# A minibinder against RNA polymerase subunit sigma-24

The target is RNA polymerase subunit sigma-24 from Pseudomonadota.

Target sequence: MHTPSPDDMPDDTLMAAYAAGDASAFERLYQRHEAGLYRFVRRLLGPALAAQTDEVFQDTWLRVVRSREAWSPQGATFRTWLFTLAHRRVIDVWRRSGREVSMAADDDGTPWEPEAGAGTPWSQWPAPSPAPHGDDLAFWRRAGERLLTCLEQLPLAQRSAFLLHHDDELPLADVARALEVGFETAKTRLRYAMAKLRTCMGAYLAPLQTTDPR

Starting binder: MADEDVEEVKEHLEKFKKATVIFMDDDDDDDEIVYDIEVEEVGNTLELHLTSDDGDEFTATVIGPIEDINIIFGYPRPGNTTKPGIIILRR

A model of the two together, with the target as the first chain:
């Protein structure tokens, strides 16, 4: 049985130590969460606002520093709170950019619908050939790059839900808390994100279905 | 995969206990299904054995490069199916 190391301390314990003046506890929290937080912010801002990633990232951590004495677990984990702070800052950046924000009415539980008549390419295709090029590493590397592009094309509200739930592994209740919406709204956003990813990737994978396997 | 690549990928996949799957032929109607997963090396390939709470079981052959992410491709329709799917790994 391992004696717990500083790397094994829960976030809440580290945050309490930081509030009590232990600066190394903050360094541990930062090291633990920096890569995931940076990736979350970058993917939410997308290519159009990528230049703002460092600002949002830094502002998020400054809020943690400024809130350390007032921080308490209000039914949320430190990670969920951290992502709430980041999400608020991303929304602020989007609004300041003058870009159209489709968050108001559609974020209140009204789903975005795909255009009428849009089926997935998969549903309209004949049965696939039984021997696709499963070992074509170049093709599947490009498919991975396409998947990342598809994620960046999701509407902001849906992208947030997907990233928090699947990339950062928050339970759906915590996703709802981080996005400051009801549980059913978070669930609906995730469902539409998955449907859009299916459509986006299906369009890319469609040529695989029609070719001779050799 | 080369033998060294298979072992490295297997060790990475064994960090995960659960997965969800985006089936390309799915019509988007229902709640997320979370599967328990186990990894098995079969010849020069890796297979994920997925089991749902309802007792549905299937095997997905792992395809393509494993990046430093929790999302991989596979063939989650067993038998003669060739439709690829997106497998999202969870701890």
């Amino acid at each position: 049985m391992h004696t717990p190391s500083p790397d094994d301390m829960p976030d809440d314990t580290l945050m309490a130590a930081y509030a009590a003046g232990d600066a190394s506890a903050f360094e541990r929290l930062y090291q633990r969460h920096e890569a995931g937080l940076y990736r979350f912010v970058r993917r939410l801002l997308g290519p159009a606002l990528a230049a703002q990633t460092d600002e949002v990232f830094q502002d998020t951590w400054l809020r943690v520093v400024r809130s350390r004495e007032a921080w308490s677990p209000q039914g949320a984990t430190f990670r969920t709170w951290l992502f709430t702070l980041a999400h608020r800052r991303v929304i602020d950046v989007w609004r300041r950019s003058g870009r159209e924000v489709s968050m108001a009415a559609d974020d209140d539980g009204t789903p975005w619908e795909p255009e009428a008549g849009a089926g997935t390419p998969w549903s309209q295709w004949p049965a696939p050939s039984p021997a696709p090029h499963g070992d074509d590493l170049a093709f599947w590397r490009r498919a991975g790059e396409r998947l990342l592009t598809c994620l960046e094309q999701l509407p902001l509200a849906q992208r947030s839900a997907f990233l928090l739930h699947h990339d950062d592994e928050l339970p759906l209740a915590d996703v709802a808390r981080a996005l400051e919406v009801g549980f059913e709204t978070a669930k609906t956003r995730l469902r539409y994100a998955m449907a859009k990813l299916r459509t986006c990737m299906g369009a890319y994978l469609a040529p695989l279905q029609t070719t001779d396997p050799r | 995969m080369a033998d060294e690549d298979v072992e490295e990928v297997k060790e990475h996949l064994e960090k995960f206990k659960k997965a969800t799957v985006i089936f390309m032929d799915d019509d988007d109607d229902d709640d997320e299904i979370v599967y328990d997963i186990e990894v098995e090396e079969v010849g020069n390939t890796l297979e994920l054995h997925l089991t749902s709470d309802d007792g549905d079981e299937f095997t997905a052959t792992v395809i393509g490069p494993i990046e430093d992410i929790n999302i991989i491709f596979g063939y989650p329709r067993p038998g003669n199916t060739t439709k690829p799917g997106i497998i999202i790994l969870r701890r």

All structures and outcomes here are computed predictions, and none is measured in an experiment.

## The strands facing the target's W140

The first design makes the binder replacements I63K, Y75T and K83T. I63, on strand 4, rests against the target's G134 and W140; Y75, on strand 5, grazes P132 and W140; and loop residue K83 lies against W122. The predicted effect is positive, and this becomes the current lead. In a shifted pose, K63 keeps W140, hydrogen-bonds to the G134 backbone and forms a salt bridge with D135, while T75 has no steady partner and T83 brushes Q209. Lysine plausibly suits this spot because its hydrocarbon stem can cover the ring while its amine reaches polar groups.

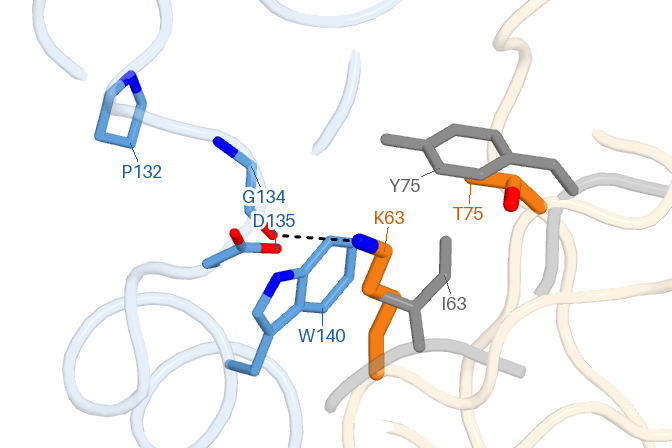
I63K and Y75T near target P132, G134, D135 and W140, with old side chains gray, new ones orange and target residues blue. These views use one predicted model apiece and draw its polar contacts as dashes; the text follows the consensus of the predictions, so the two can differ.

Next come E32R, T83V and I86T. Loop residue E32 hydrogen-bonds to the target's H165, T83 skims Q209, and I86 on strand 6 touches M201. The predicted effect is strongly negative, and the binder cannot be placed reliably. Reversing a charge or making a hydrophobic contact polar could each be responsible.

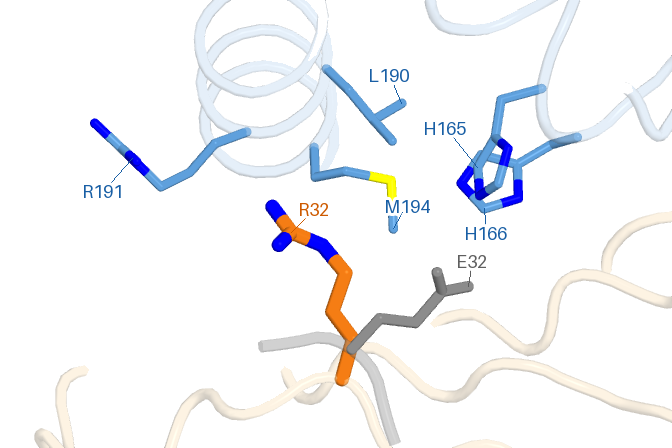
E32R laid onto the earlier pose, near target H165, H166, L190, R191 and M194.

Another design combines I22L, D25S and F73L. On strand 1, I22 contacts the target's M194 and R198; loop residue D25 has no steady partner; and F73 on strand 5 spans W140, A143, G144, L147 and M201. Here the predicted effect is positive, and all three replacements join the current lead. L22 keeps M194, S25 grazes Q209, and L73 keeps just W140 and A143. The binder loses its D31 salt bridge to target K187, but its E67, D68 and N70 now engage R43, R39 and D167, respectively. The smaller leucine may let that loop settle against the target.

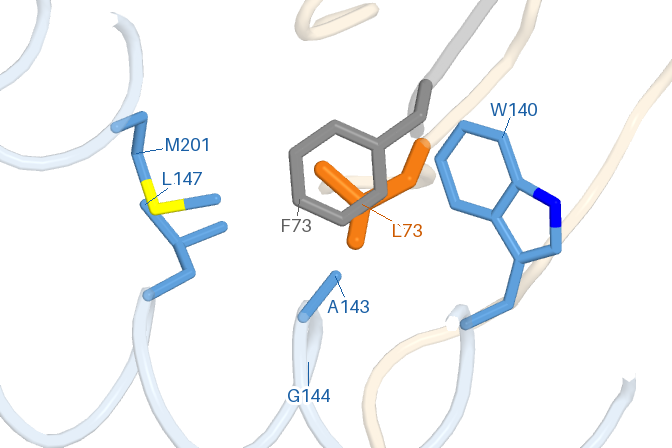
F73L beside target W140, A143, G144, L147 and M201.

## Around the target's R39, R43 and D167

G64L, N70K and R90H are tried together. G64 on strand 4 makes no lasting contact, loop residue N70 hydrogen-bonds with the target's D167, and R90 on strand 6 just reaches E169. Their predicted effect is negative. L64 meets W140 and R141, K70 gains a salt bridge to E169, and H90 brushes H166 and E169. However, the binder's E67 and D68 let go of R43 and R39, which may outweigh the gains.

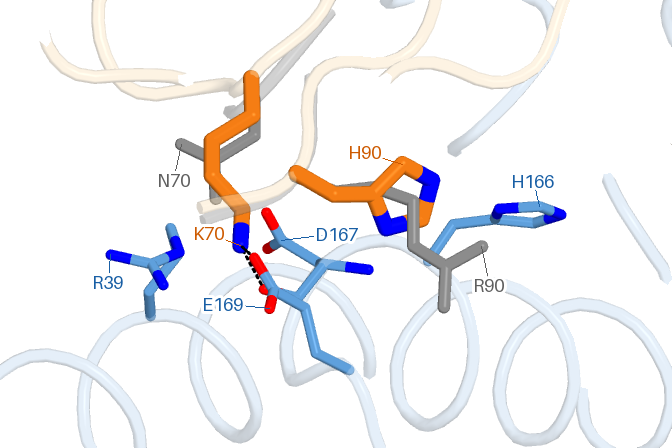
N70K and R90H near target R39, H166, D167 and E169.

The following design carries E32V, L73I and P84I. E32 bonds to the target's H165, L73 touches W140 and A143, and loop residue P84 nestles against L205, L208 and Q209. A large negative effect is predicted, with no trustworthy pose. Isoleucine branches closer to the backbone than leucine and might fit poorly at 73, but losing the glutamate or proline could matter as much.

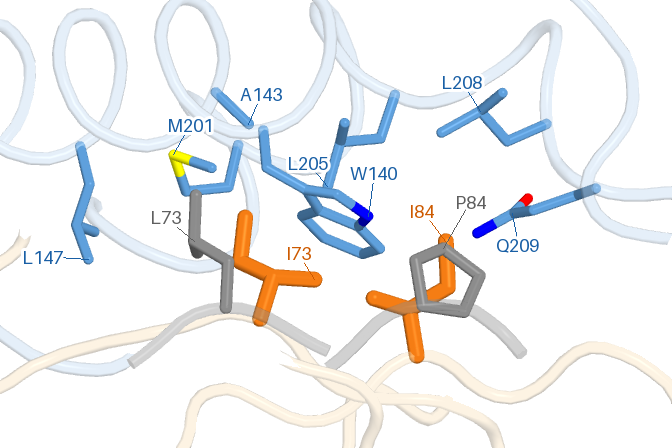
L73I and P84I with target W140, A143, L147, M201, L205, L208 and Q209.

N70K returns alongside K63R and T82V. N70 holds the target's D167, K63 engages G134, D135 and W140, and loop residue T82 pairs backbone to backbone with T210. The predicted effect comes out negative. R63 lacks the D135 salt bridge, V82 loses the pairing, and K70 trades its hydrogen bonds for a salt bridge to E169. The R39 and R43 contacts disappear in both N70K designs, suggesting that lysine unsettles this loop.

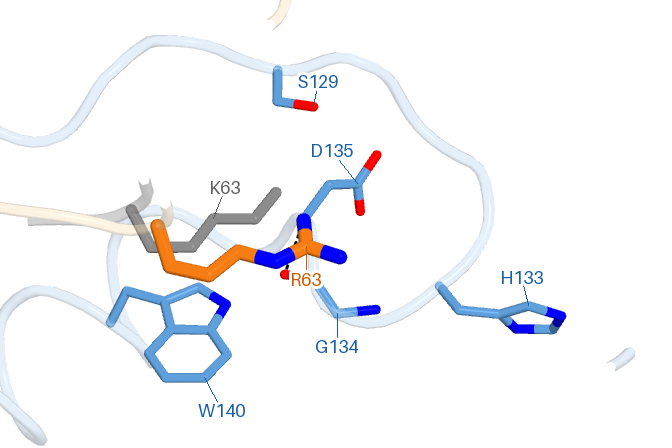
K63R near target S129, H133, G134, D135 and W140.

I66Q and R91Y are then combined with L73I. Loop residue I66 sits against the target's G144, L147 and L148, L73 against W140 and A143, and the terminal R91 makes a backbone hydrogen bond to E169. The predicted effect is sharply negative, leaving no dependable pose. Glutamine would put a polar amide on a greasy patch, and L73I is again suspect, though it is never tested alone.

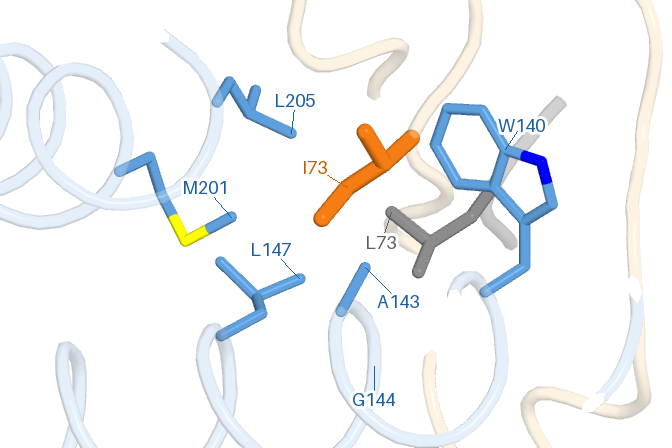
L73I among target W140, A143, G144, L147, M201 and L205.

The next replacements are D28E, D68V and R90G. In the binder's loops, D28 forms a salt bridge with the target's R198, while D68 lies against R39 and pairs with R42; R90 skims E169. The design has a large negative predicted effect and no convincing placement. Valine cannot offset the arginines' charge, and glycine may loosen strand 6.

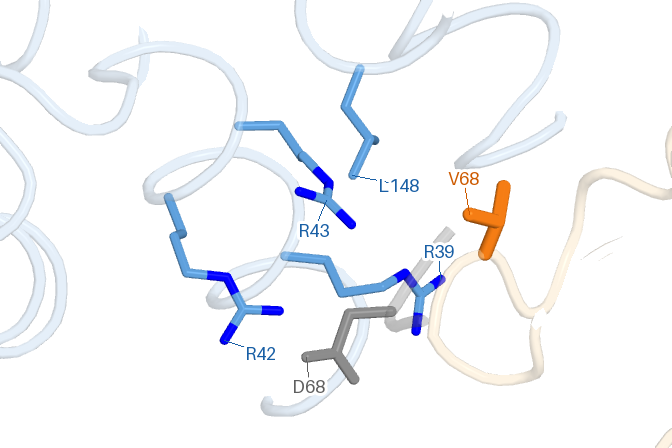
D68V laid onto the earlier pose, near target R39, R42, R43 and L148.

G64L reappears with D31Y and I69L. Neither G64 nor loop residue D31 has a steady partner, and loop residue I69 touches the target's D167. The predicted effect is positive, making this the current lead. Y31 covers M194, L64 lies against W140 and R141, and L69 stays on D167. The binder's D27 and D30 also pick up R198, although its I66 and I86 lose G144 and L147, respectively. Added hydrophobic burial probably helps, and the result suggests G64L was not the problem in its earlier combination.

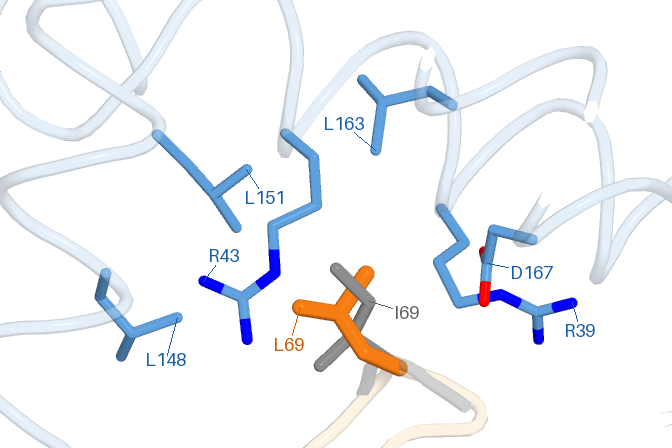
I69L near target R39, R43, L148, L151, L163 and D167.

## The surfaces near the target's H166 and L208

T20Y, F23E and I88F follow. On strand 1, T20 grazes the target's H166 and F23 makes a backbone hydrogen bond to R198; on strand 6, I88 rests on H166. The predicted effect is markedly negative. Y20 makes only glancing contact, E23 keeps the backbone bond, and F88 spreads over F162, H166 and M194. The binder's I71 loses F162, perhaps crowded out by the new ring, and the D30 and E67 links to target R198 and R43 vanish.

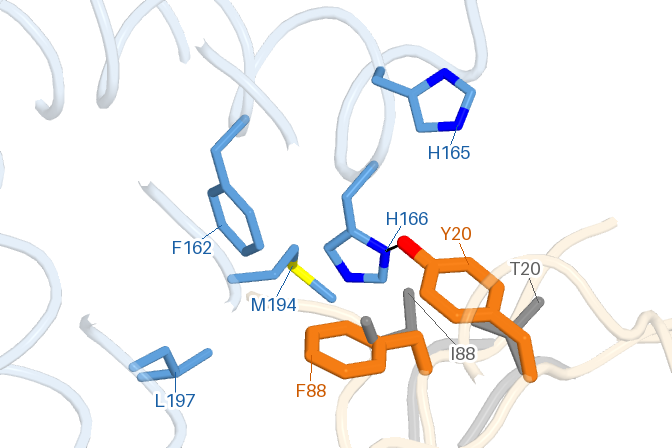
I88F and T20Y with target F162, H165, H166, M194 and L197.

Then come F23W, T75I and T82Q. F23 bonds through its backbone to the target's R198, T75 now touches W140, and T82 pairs with T210. For this design the predicted effect is negative. W23 and I75 preserve their contacts, but Q82 only skims L208, Q209 and T210. The lost backbone pairing is the likeliest cost.

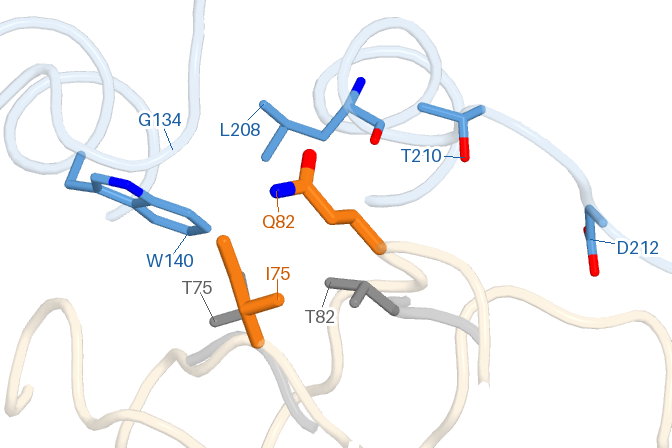
T82Q and T75I near target G134, W140, L208, T210 and D212.

L73F restores the starting residue, together with T82S and P84Q. L73 contacts the target's W140 and A143, T82 pairs with T210, and P84 meets L205, L208 and Q209. The predicted effect is large and negative. F73 regains its broad footprint, but S82 detaches, Q84 loses Q209, and the binder's E67 loses its bond to target R43. Valine, glutamine and serine all miss the T210 pairing, so threonine's combination of branching and hydroxyl may shape this loop.

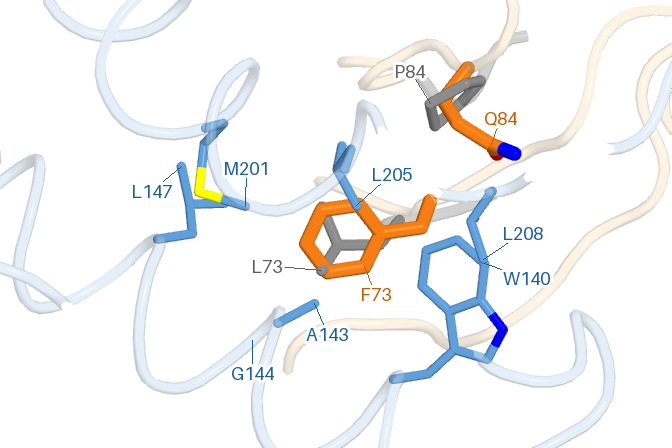
L73F and P84Q with target W140, A143, G144, L147, M201, L205 and L208.

Y31W, T75W and P84L each add bulk. Y31 lies on the target's M194, T75 on W140, and P84 on L205, L208 and Q209. Together they have a negative predicted effect. W31 extends to L190 and R191, W75 moves to L208, and L84 exchanges Q209 for W140. The binder's E67, D68 and N70 lose contacts with R43, R39 and D167, possibly because the larger side chains lever that loop away.

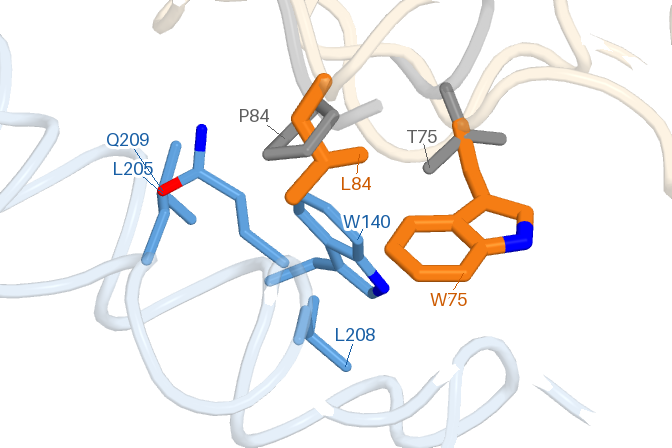
P84L and T75W beside target W140, L205, L208 and Q209.

## The loops at the target's R39 and R198

The next design makes D68Q, G74H and T83I. D68 lies against the target's R39 and bonds to it through the backbone, G74 on strand 5 brushes W140, and T83 touches Q209. Its predicted effect is strongly negative. All three new residues only graze the target, and the binder's E67, L69 and N70 lose contacts with R43 and D167. Removing a negative charge beside the arginines may release the whole loop.

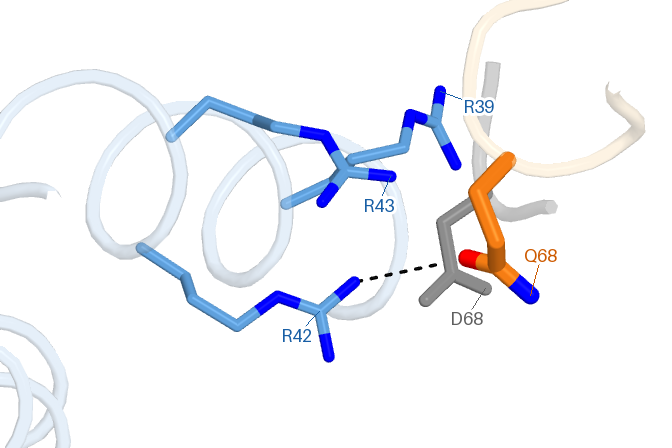
D68Q near target R39, R42 and R43.

F23D, M24Y and E67P come next. F23 and loop residue E67 make backbone hydrogen bonds to the target's R198 and R43, respectively, and loop residue M24 lies on M201 and L205. Their predicted effect is heavily negative. The pose shifts, Y24 moves to M194, and both bonds go, along with the hold of the binder's D27, D28 and D30 on R198. Tyrosine may not fit the methionine's niche, while proline restricts the backbone and lacks an amide hydrogen.

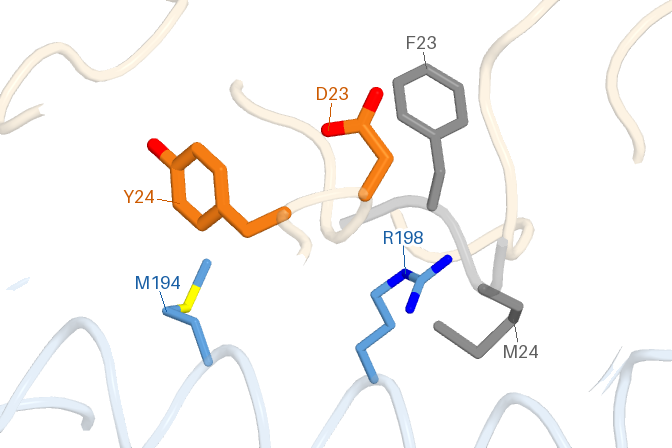
M24Y and F23D near target M194 and R198, with the old binder laid onto the new pose.

Another design shortens side chains with M24I, D68G and N70A. M24 touches the target's M201 and L205, D68 holds R39, and N70 bonds with D167. A large negative effect is predicted. I24 keeps its partners and adds G202, but G68 and A70 have no steady contact, and the binder's I71 and L73 slip off F162, W140 and A143. The polar loop seems to help seat the neighboring strand.

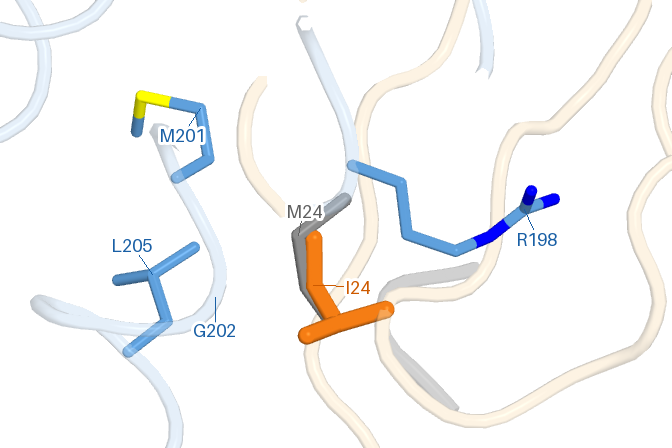
M24I with target R198, M201, G202 and L205.

K63Y, N70R and R90K are then combined. K63 contacts the target's G134 and W140, N70 bonds with D167, and R90 skims E169. The predicted effect is negative by a wide margin. Y63 and R70 keep the old contacts and add D135 and E169, respectively, while K90 remains peripheral. The binder's D27, D28 and D30 all lose R198, a distant change that the local contacts do not explain.

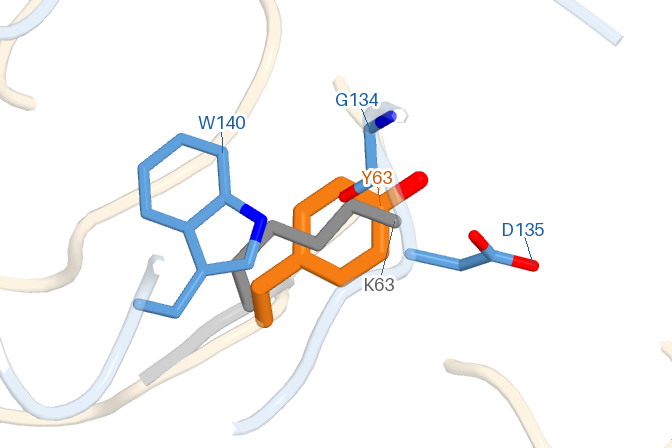
K63Y beside target G134, D135 and W140.

## What the target wants

The best design overall is the one that introduces D31Y, G64L and I69L, retaining I63K, Y75T, K83T, I22L, D25S and F73L. Its modelled interface is confident, and its predicted improvement over the start is large.

Final binder: MADEDVEEVKEHLEKFKKATVLFMSDDDDDYEIVYDIEVEEVGNTLELHLTSDDGDEFTATVKLPIEDLNIILGTPRPGNTTTPGIIILRR

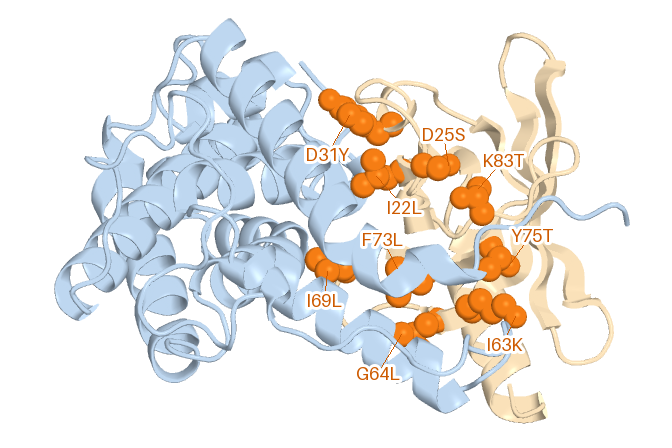
The whole final complex, with the target pale blue, the binder pale orange and side chains that differ from the start as orange spheres.

The predictions favor a hydrophobic center held by polar loops, though replacements always come in groups and individual preferences remain inferences. Around the target's W140, they favor lysine at binder position 63, leucines at 64 and 73, and a small threonine at 75. Binder L22 and Y31 cover target M194, M24 and P84 share L205, and I66, I71 and I88 supply aliphatic contacts with L147, F162 and H166, respectively.

At the edges, the predictions favor binder D27, D28 and D30 around target R198, E67 and D68 beside R43 and R39, asparagine at 70 for D167, and threonine at 82 for backbone pairing with T210. They disfavor combinations that remove the acid at 68, put long basic residues at 70, swap leucine 73 for isoleucine, replace proline 84, or add aromatic bulk at 24, 75 or 88. An extra local contact is seldom predicted to pay when a loop loses its hold elsewhere.